A binder for this site on a bacterial CENP-V/GFA domain-containing protein faced a surface of mixed chemistry. Its strands and loops presented backbone amides and carbonyls, acidic side chains and scattered nonpolar ones. Covering a nonpolar group releases water favorably, but covering a polar group costs energy unless the binder replaces the hydrogen bonds that water supplied. The problem was to do both with one small fold.

The target sequence was: MIHSGSCHCGGVLFTVNYEPVELTTCDCSLCIKRNALMVKVPEAALSLQEGHELLATYEWNSRMAKHHFCRQCGIYVFHRKRAAPDHFGVNVFCLDGFDVGSLPVRATDGKGMSVVSDAPRDEWPGPRPSGIRGTPKEIATPSY

The starting design, a minibinder of 77 residues, was: QTFLEEFGEGAKELGLNLNVSALRGIENPEDLAPEDRELYERLRAQVRAGEVTSLEQYLAVYRELRRIQQRFRQRQQ

Computed backbone of the complex, before any changes:
């Protein structure tokens, strides 16, 4: 299923071709202030459909994460993840046809590996082998 | 059933979840500026004639309908 998504003013339009199984939060100093509930999606699954001229970028700390928001209405839409650069975090409340209440929420440690990373399974849940092969850069990094 | 509802149902049958409620306010094309009314009616005719059959085509129509709605909302301010 492909989900459309947008900022508040509608000027930024994107699609996500991915069915997430969980939501994430983060307690880093940026995420606390923007109060985001997110889904983690592969880079290839995110496509900007309209509004690349409205899409502003904020970077901080190591400048590896690129946080995108609409310069017109201020809404954070998605960001390239620092620890998993072949993935995006997407503001779940910008996604259409998505039942937020049906998914579990996973808290991540924004200053280090999270409680999830302490699980004896995978380390940090991305990147995984499939995400590295043939991830199309041009889809996830719009020309602005 | 309105055209916008019909359009959203068609997209959903192809696996595309659109926000049809974001198109609220343009259900009556008579309220649109002349150029947008003509565009809306052309898009509606294409959908109803069965010319819109792919996910890509549904997204293209949706983008144009979203642009019409945004221009309409700006006029109401």
């Amino acid at each position: 299923m492909i989900h459309s998504g947008s900022c508040h003013c509608g000027g930024v339009l994107f699609t996500v071709n991915y069915e997430p199984v969980e939501l994430t939060t983060c307690d880093c100093s940026l995420c606390i202030k923007r109060n985001a509930l997110m889904v983690k999606v592969p880079e290839a699954a995110l496509s900007l459909q309209e509004g690349h001229e409205l899409l502003a970028t904020y970077e901080w700390n190591s400048r590896m994460a690129k946080h995108h928001f609409c310069r017109q209405c201020g809404i954070y839409v998605f960001h390239r993840k620092r620890a998993a650069p072949d993935h995006f975090g997407v503001n779940v409340f910008c996604l259409d046809g998505f039942d937020v209440g049906s998914l579990p929420v996973r808290a991540t440690d924004g200053k280090g590996m999270s409680v999830v990373s302490d699980a004896p399974r995978d380390e940090w849940p991305g990147p995984r082998p499939s995400g590295i092969r043939g991830t199309p850069k041009e889809i996830a990094t719009p020309s602005y | 059933q309105t055209f916008l509802e019909e359009f959203g149902e068609g997209a959903k049958e192809l696996g595309l979840n659109l926000n049809v409620s974001a198109l609220r306010g343009i259900e009556n094309p008579e309220d649109l500026a002349p150029e947008d009314r003509e565009l809306y009616e052309r898009l509606r005719a294409q959908v109803r004639a069965g010319e819109v059959t792919s996910l890509e085509q549904y997204l293209a129509v949706y983008r144009e309908l979203r642009r019409i709605q945004q221009r309409f909302r700006q006029r109401q301010q």

All structures and binding effects described here came from computation, not measurement.

In the starting model, a binder loop lay along the target's first strand. Binder G15 and N17 formed backbone hydrogen bonds with target I2, and N17 also bonded to target S4. Binder L16 rested against target I2, and binder N19 hydrogen-bonded to target D96. From the binder's third helix, L59 met target T15, Y62 met target L13, R63 met target L13 and Q49, R67 formed a salt bridge with target E50, and Q70 bonded to the backbone of target G10. A script chose the changes, and each trial was built on and compared with the best design so far, called the working design.

## Trial 1: L18→N

The first trial examined L18→N in the binder loop, and the prediction was reduced binding. The leucine had only grazed target S4 and D96, yet with asparagine the binder could not be placed reliably on the target. Such faint contacts did not explain the loss. Asparagine is close to leucine in size but polar, so the loop may have needed a nonpolar residue here to hold its shape. The starting design remained the working design.

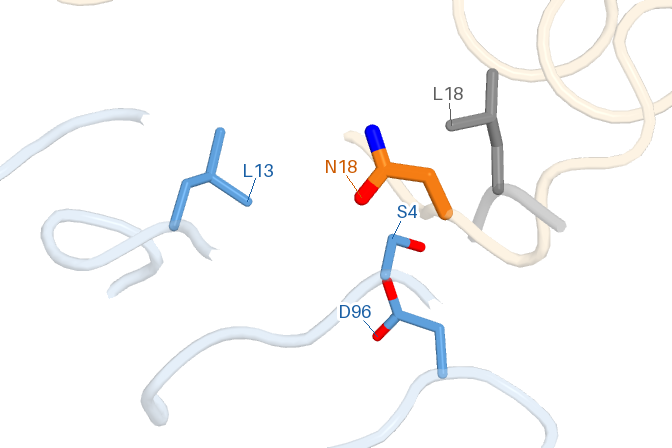
Binder L18→N is shown with the old side chain in gray, the new one in orange, and target S4, L13 and D96 in blue. In every panel, a dashed line is a polar contact in that particular model; the text follows the consensus of the predictions, so the two can differ.

## Trial 2: A22→R and R63→V

Within the binder, A22→R in the loop and R63→V in the third helix together increased predicted affinity for the target. A22 had made no lasting contact, whereas the long arginine hydrogen-bonded to target S6 and to the backbone of target C7 and H8. Arginine's guanidinium group is a good donor for exposed carbonyl oxygens.

At binder position 63, arginine had lain against target L13 and Q49 and bonded to Q49, while valine sat against target E50 instead. Binder Q70 also lost its bond to target G10. The trade appeared favorable overall, but neither change could be credited alone. Both entered the working design.

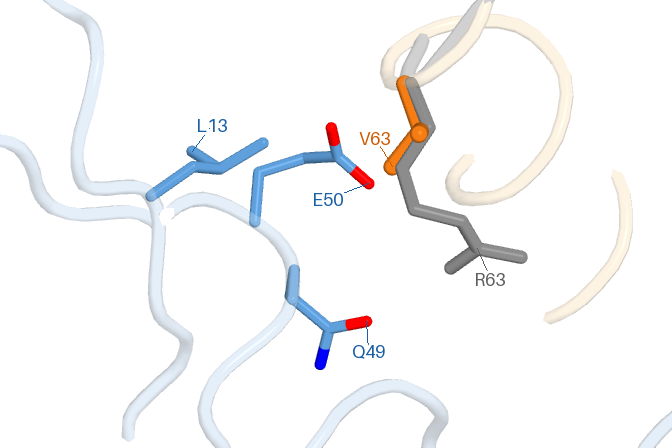
Binder R63→V is shown beside target L13, Q49 and E50, with the old binder laid onto the new pose.

## Trial 3: L18→H and R22→L

Predicted engagement of the target by the variant carrying L18→H and R22→L, both in the loop, waned sharply. No dependable bound arrangement emerged. A leucine side chain could not supply the hydrogen bonds that R22 had made to target S6, C7 and H8, and histidine put a polar ring where L18 had brushed target S4 and D96. Either change, or both, could have been responsible, and neither was kept.

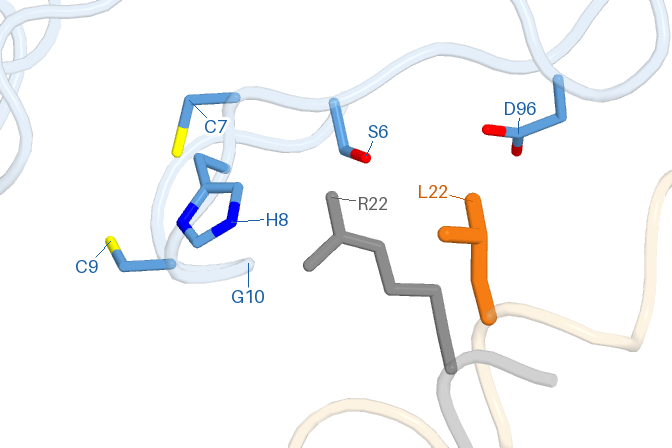
Binder R22→L is shown with target S6, C7, H8, C9, G10 and D96.

## Trial 4: N17→Q

What happened to predicted binding with N17→Q in the loop was that it stayed about level. Glutamine retained the backbone hydrogen bonds to target I2 and S4 and the contacts with target M1 and G97, and it also reached target H3. The hydrogen bonds came from the binder's main chain, which probably explained why lengthening the side chain by a methylene group mattered so little. The working design kept N17.

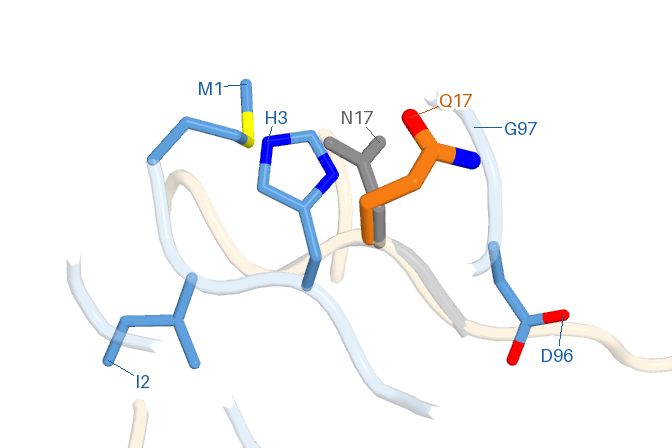
Binder N17→Q is shown among target M1, I2, H3, D96 and G97.

## Trial 5: R66→K

This trial examined R66→K in the third helix, and the prediction was greatly reduced binding. In the working design, R66 hydrogen-bonded to the backbone of target G10 and lay against target G10 and L13. The lysine variant yielded no trustworthy model of the complex. Lysine preserved the positive charge, so the likely requirement was arginine's longer reach or its flat, hydrogen-donating end group. R66 was retained.

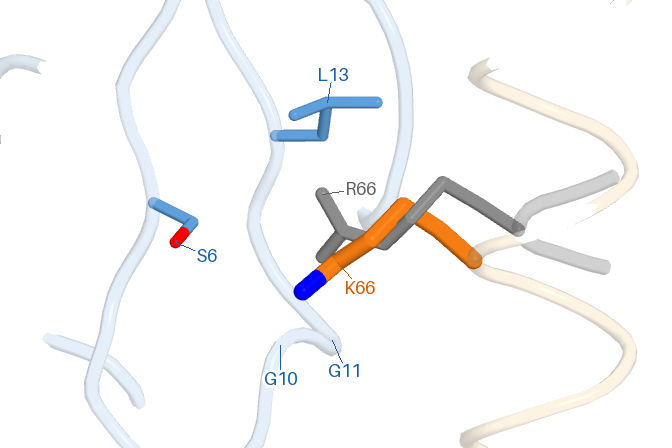
Binder R66→K is shown near target S6, G10, G11 and L13.

## Trial 6: N17→A

Within the binder loop, the N17→A change greatly decreased predicted affinity. Asparagine had touched target M1 and G97 while its backbone paired with target I2 and S4, but with alanine the binder's placement became uncertain. Alanine has the same backbone groups, so the side chain seemed to matter after all. Something larger or more polar than a methyl group may have helped keep the loop in a shape suited to pairing. The change was discarded.

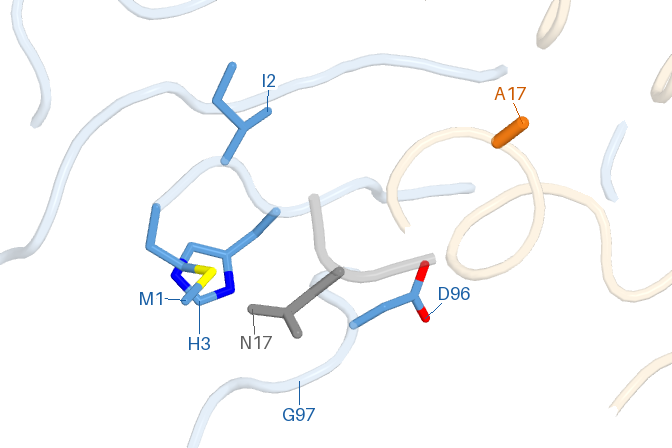
Binder N17→A is shown with target M1, I2, H3, D96 and G97, the variant laid onto the earlier design's pose.

## Trial 7: N17→T

Modelled engagement of the target by the N17→T variant persisted essentially unchanged. Threonine kept the backbone bonds to target I2 and S4 but gave up the contacts with target M1 and G97, which suggested that those contacts were dispensable. Threonine is polar and favors extended backbones, so it may have supported the pairing where alanine had not. With no clear gain, N17 stayed.

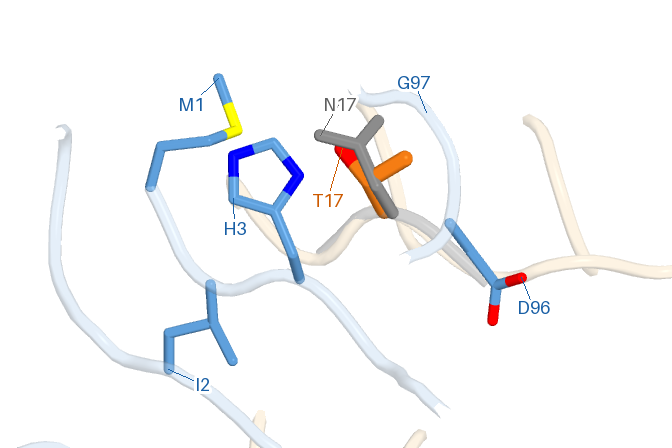
Binder N17→T is shown among target M1, I2, H3, D96 and G97.

## Trial 8: R67→Q

With R67→Q in the third helix, predicted binding went down. Arginine had lain against target E50 and formed a salt bridge with its carboxylate. The shorter, neutral glutamine scarcely reached that residue. The loss of both charge pairing and close contact was the likely cause, and the working design kept R67.

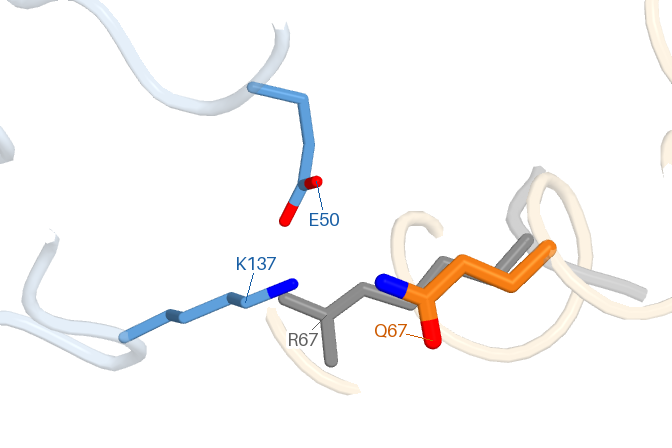
Binder R67→Q is shown with target E50 and K137.

## Trial 9: L18→I

Next came L18→I in the loop, and the prediction was enhanced binding. Isoleucine, like leucine, only skimmed target S4 and D96. Elsewhere, binder N19 lost its hydrogen bond to target D96, and binder Y62 lost contact with target L13, so the contacts did not account for the gain.

Isoleucine is nonpolar, unlike the asparagine and histidine tried here, and it branches next to the backbone. It may therefore have steadied an extended loop conformation. I18 joined R22 and V63 in the working design.

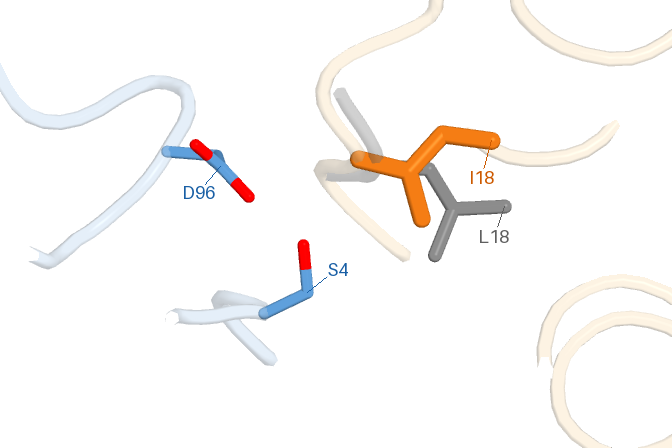
Binder L18→I is shown beside target S4 and D96.

## Trial 10: L16→Y and N17→H

Within the binder loop, the L16→Y and N17→H changes together greatly decreased predicted affinity. L16 had rested on target I2, and N17 had touched target M1, H3 and G97 while pairing with target I2 and S4. The variant had no convincing position on the target. Adjacent rings may have crowded a segment that had to approach the target backbone closely, although their separate effects were unknown. Neither change was carried forward.

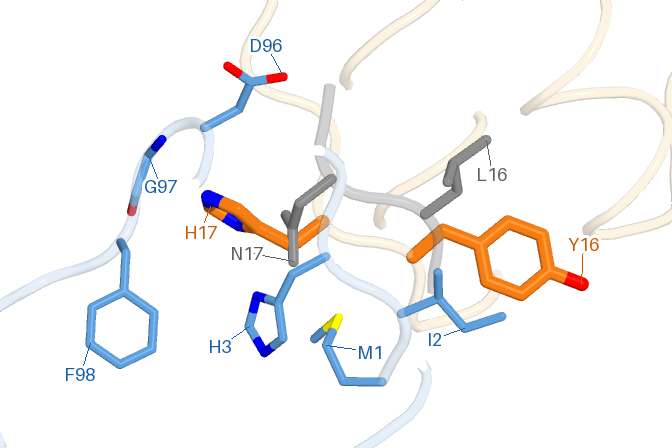
Binder L16→Y and N17→H are shown with target M1, I2, H3, D96, G97 and F98.

## Trial 11: V63→L

Predicted engagement of the target by the V63→L variant waned. At this third-helix position, valine had sat against target Q49 and E50, whereas leucine met target L13 and Q49. Reaching a nonpolar partner might have looked attractive, but contact with target E50 disappeared. The original arginine had also reached target L13 and Q49, which hinted that a compact side chain fitted here better than a longer one. V63 remained.

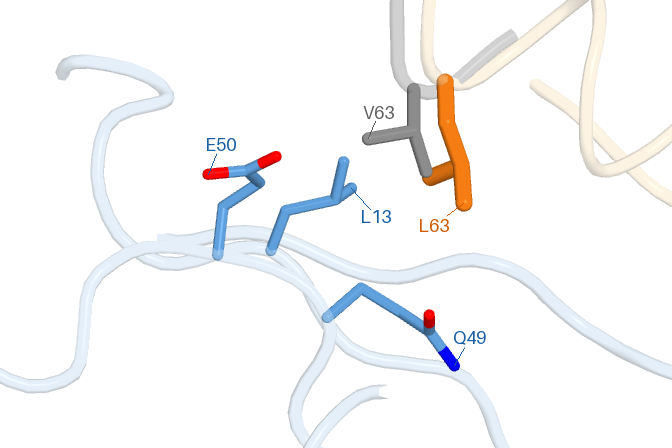
Binder V63→L is shown beside target L13, Q49 and E50.

## Trial 12: V63→E

What happened to predicted binding with V63→E was that it fell steeply. Valine's contacts with target Q49 and E50 gave way to a complex too uncertain to interpret. In the earlier arrangement, glutamate would have brought a negative charge near target E50, so repulsion and the cost of stripping water from a carboxylate were plausible causes. The working design again kept valine.

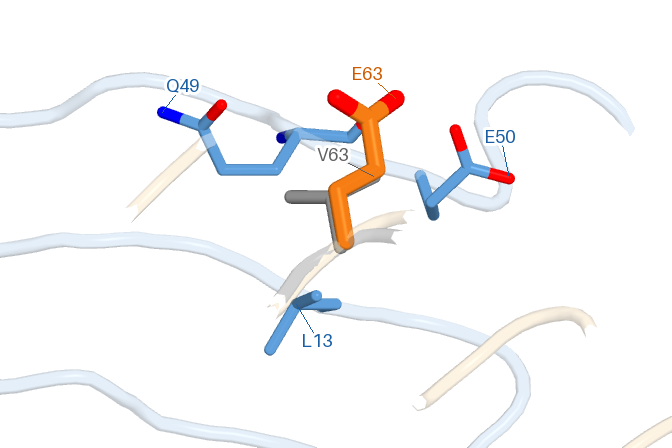
Binder V63→E is shown with target L13, Q49 and E50, the variant laid onto the earlier design's pose.

## Trial 13: R66→F

For R66→F in the third helix, the prediction was much weaker binding. Phenylalanine lay against target G10 and L13, but its ring could not replace arginine's hydrogen bond to the G10 backbone. Binder N17 gained a hydrogen bond to target H3, and binder Y62 regained contact with target L13, without making up the difference. Together with the lysine result, this suggested that neither bulk nor charge sufficed without a well-positioned donor. R66 stayed.

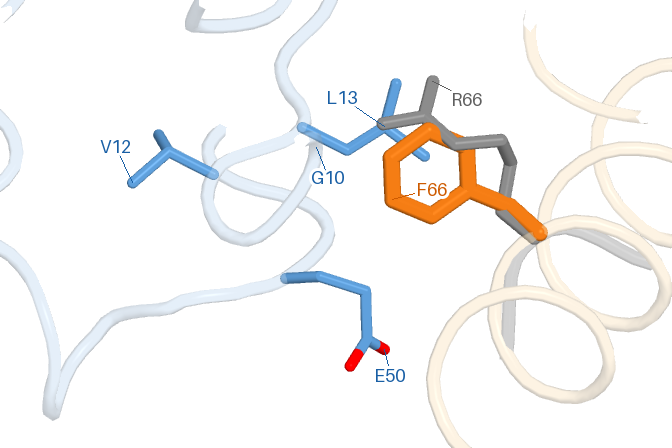
Binder R66→F is shown near target G10, V12, L13 and E50, with the old binder laid onto the new pose.

## Trial 14: L55→A

Within the binder's third helix, the L55→A change increased predicted affinity. Leucine had pressed against target I2, while alanine made only glancing contact, so the contacts alone offered no reason for the gain. Binder G15, L16 and N17 also converged on target I2, and a smaller neighbor may have eased crowding there. Alanine's strong preference for helices could also have helped. A55 entered the working design.

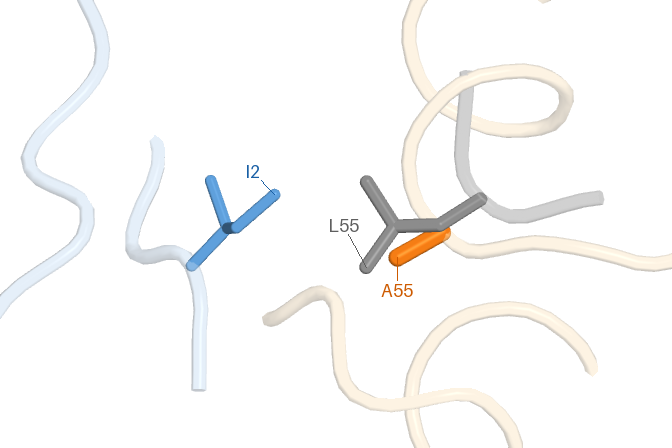
Binder L55→A is shown beside target I2.

## Trial 15: R67→E

Computed engagement of the target by the R67→E variant waned severely. The new glutamate in the third helix still touched target E50, but the salt bridge had become a close meeting of negative charges. Target S6 also exchanged hydrogen-bond partners, losing binder R66 and gaining binder R22. Removing the charge with glutamine had been unfavorable and reversing it was strongly so, a pattern that supported an electrostatic role for R67. The change was rejected.

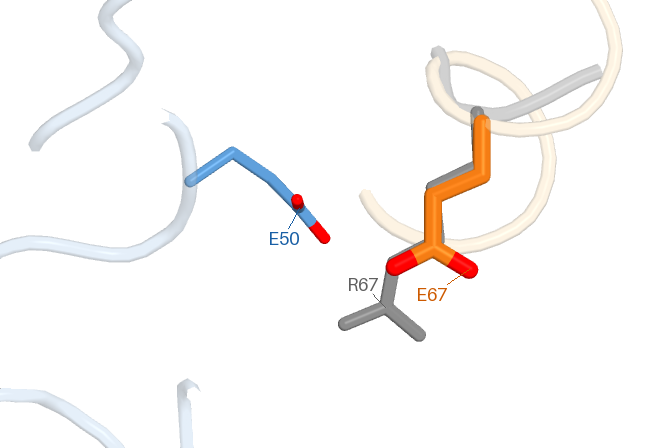
Binder R67→E is shown beside target E50.

## Trial 16: L16→V

With L16→V in the loop, predicted binding went down. Leucine had nestled against target I2, whereas the shorter valine only brushed target M1 and I2. Binder Q70 recovered its bond to the backbone of target G10, but binder V63 lost contact with target E50. Valine probably lacked the reach to cover target I2, and L16 was retained.

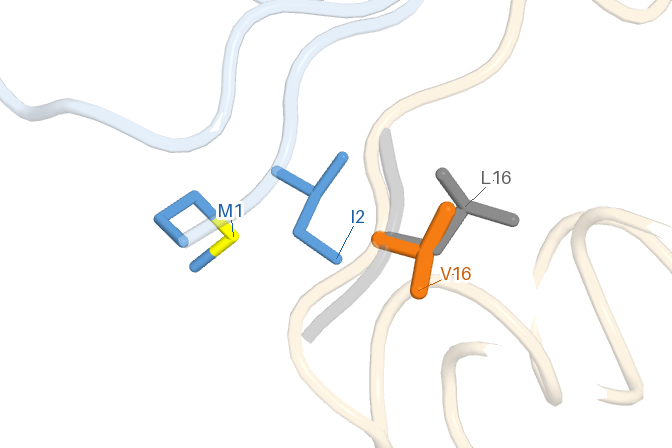
Binder L16→V is shown with target M1 and I2.

The best design overall carried L18→I, A22→R, L55→A and R63→V. It was predicted to bind far better than the starting design, and its interface was modelled with confidence.

Its sequence was: QTFLEEFGEGAKELGLNINVSRLRGIENPEDLAPEDRELYERLRAQVRAGEVTSAEQYLAVYVELRRIQQRFRQRQQ

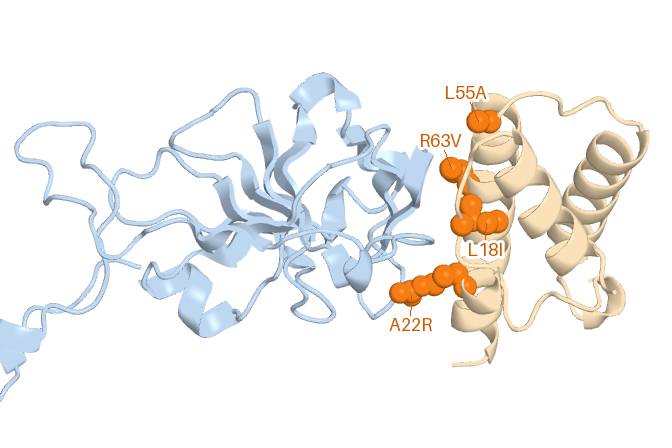
The whole final complex is shown with the target in pale blue, the binder in pale orange, and side chains that differ from the start as orange spheres.

For this target, the predictions favored a binder loop whose backbone paired with target I2 and S4 through positions 15 and 17. Binder position 17 accepted asparagine, glutamine or threonine, position 16 did best with leucine against target I2, and position 18 with isoleucine. Binder R22 donated hydrogen bonds to the backbone of target C7 and H8, although its contribution was never isolated.

On the binder's third helix, the predictions favored arginine at 66 to bond with target S6 and the G10 backbone, arginine at 67 to pair with target E50, compact valine at 63 and small alanine at 55. Binder N19 and L59 contacted target D96 and T15, respectively, but were never varied. The predictions disfavored acidic side chains near target E50 and, in the binder, lysine or phenylalanine at 66, glutamine at 67, leucine at 63, valine at 16, alanine at 17, asparagine at 18, and rings at 16 and 17 together.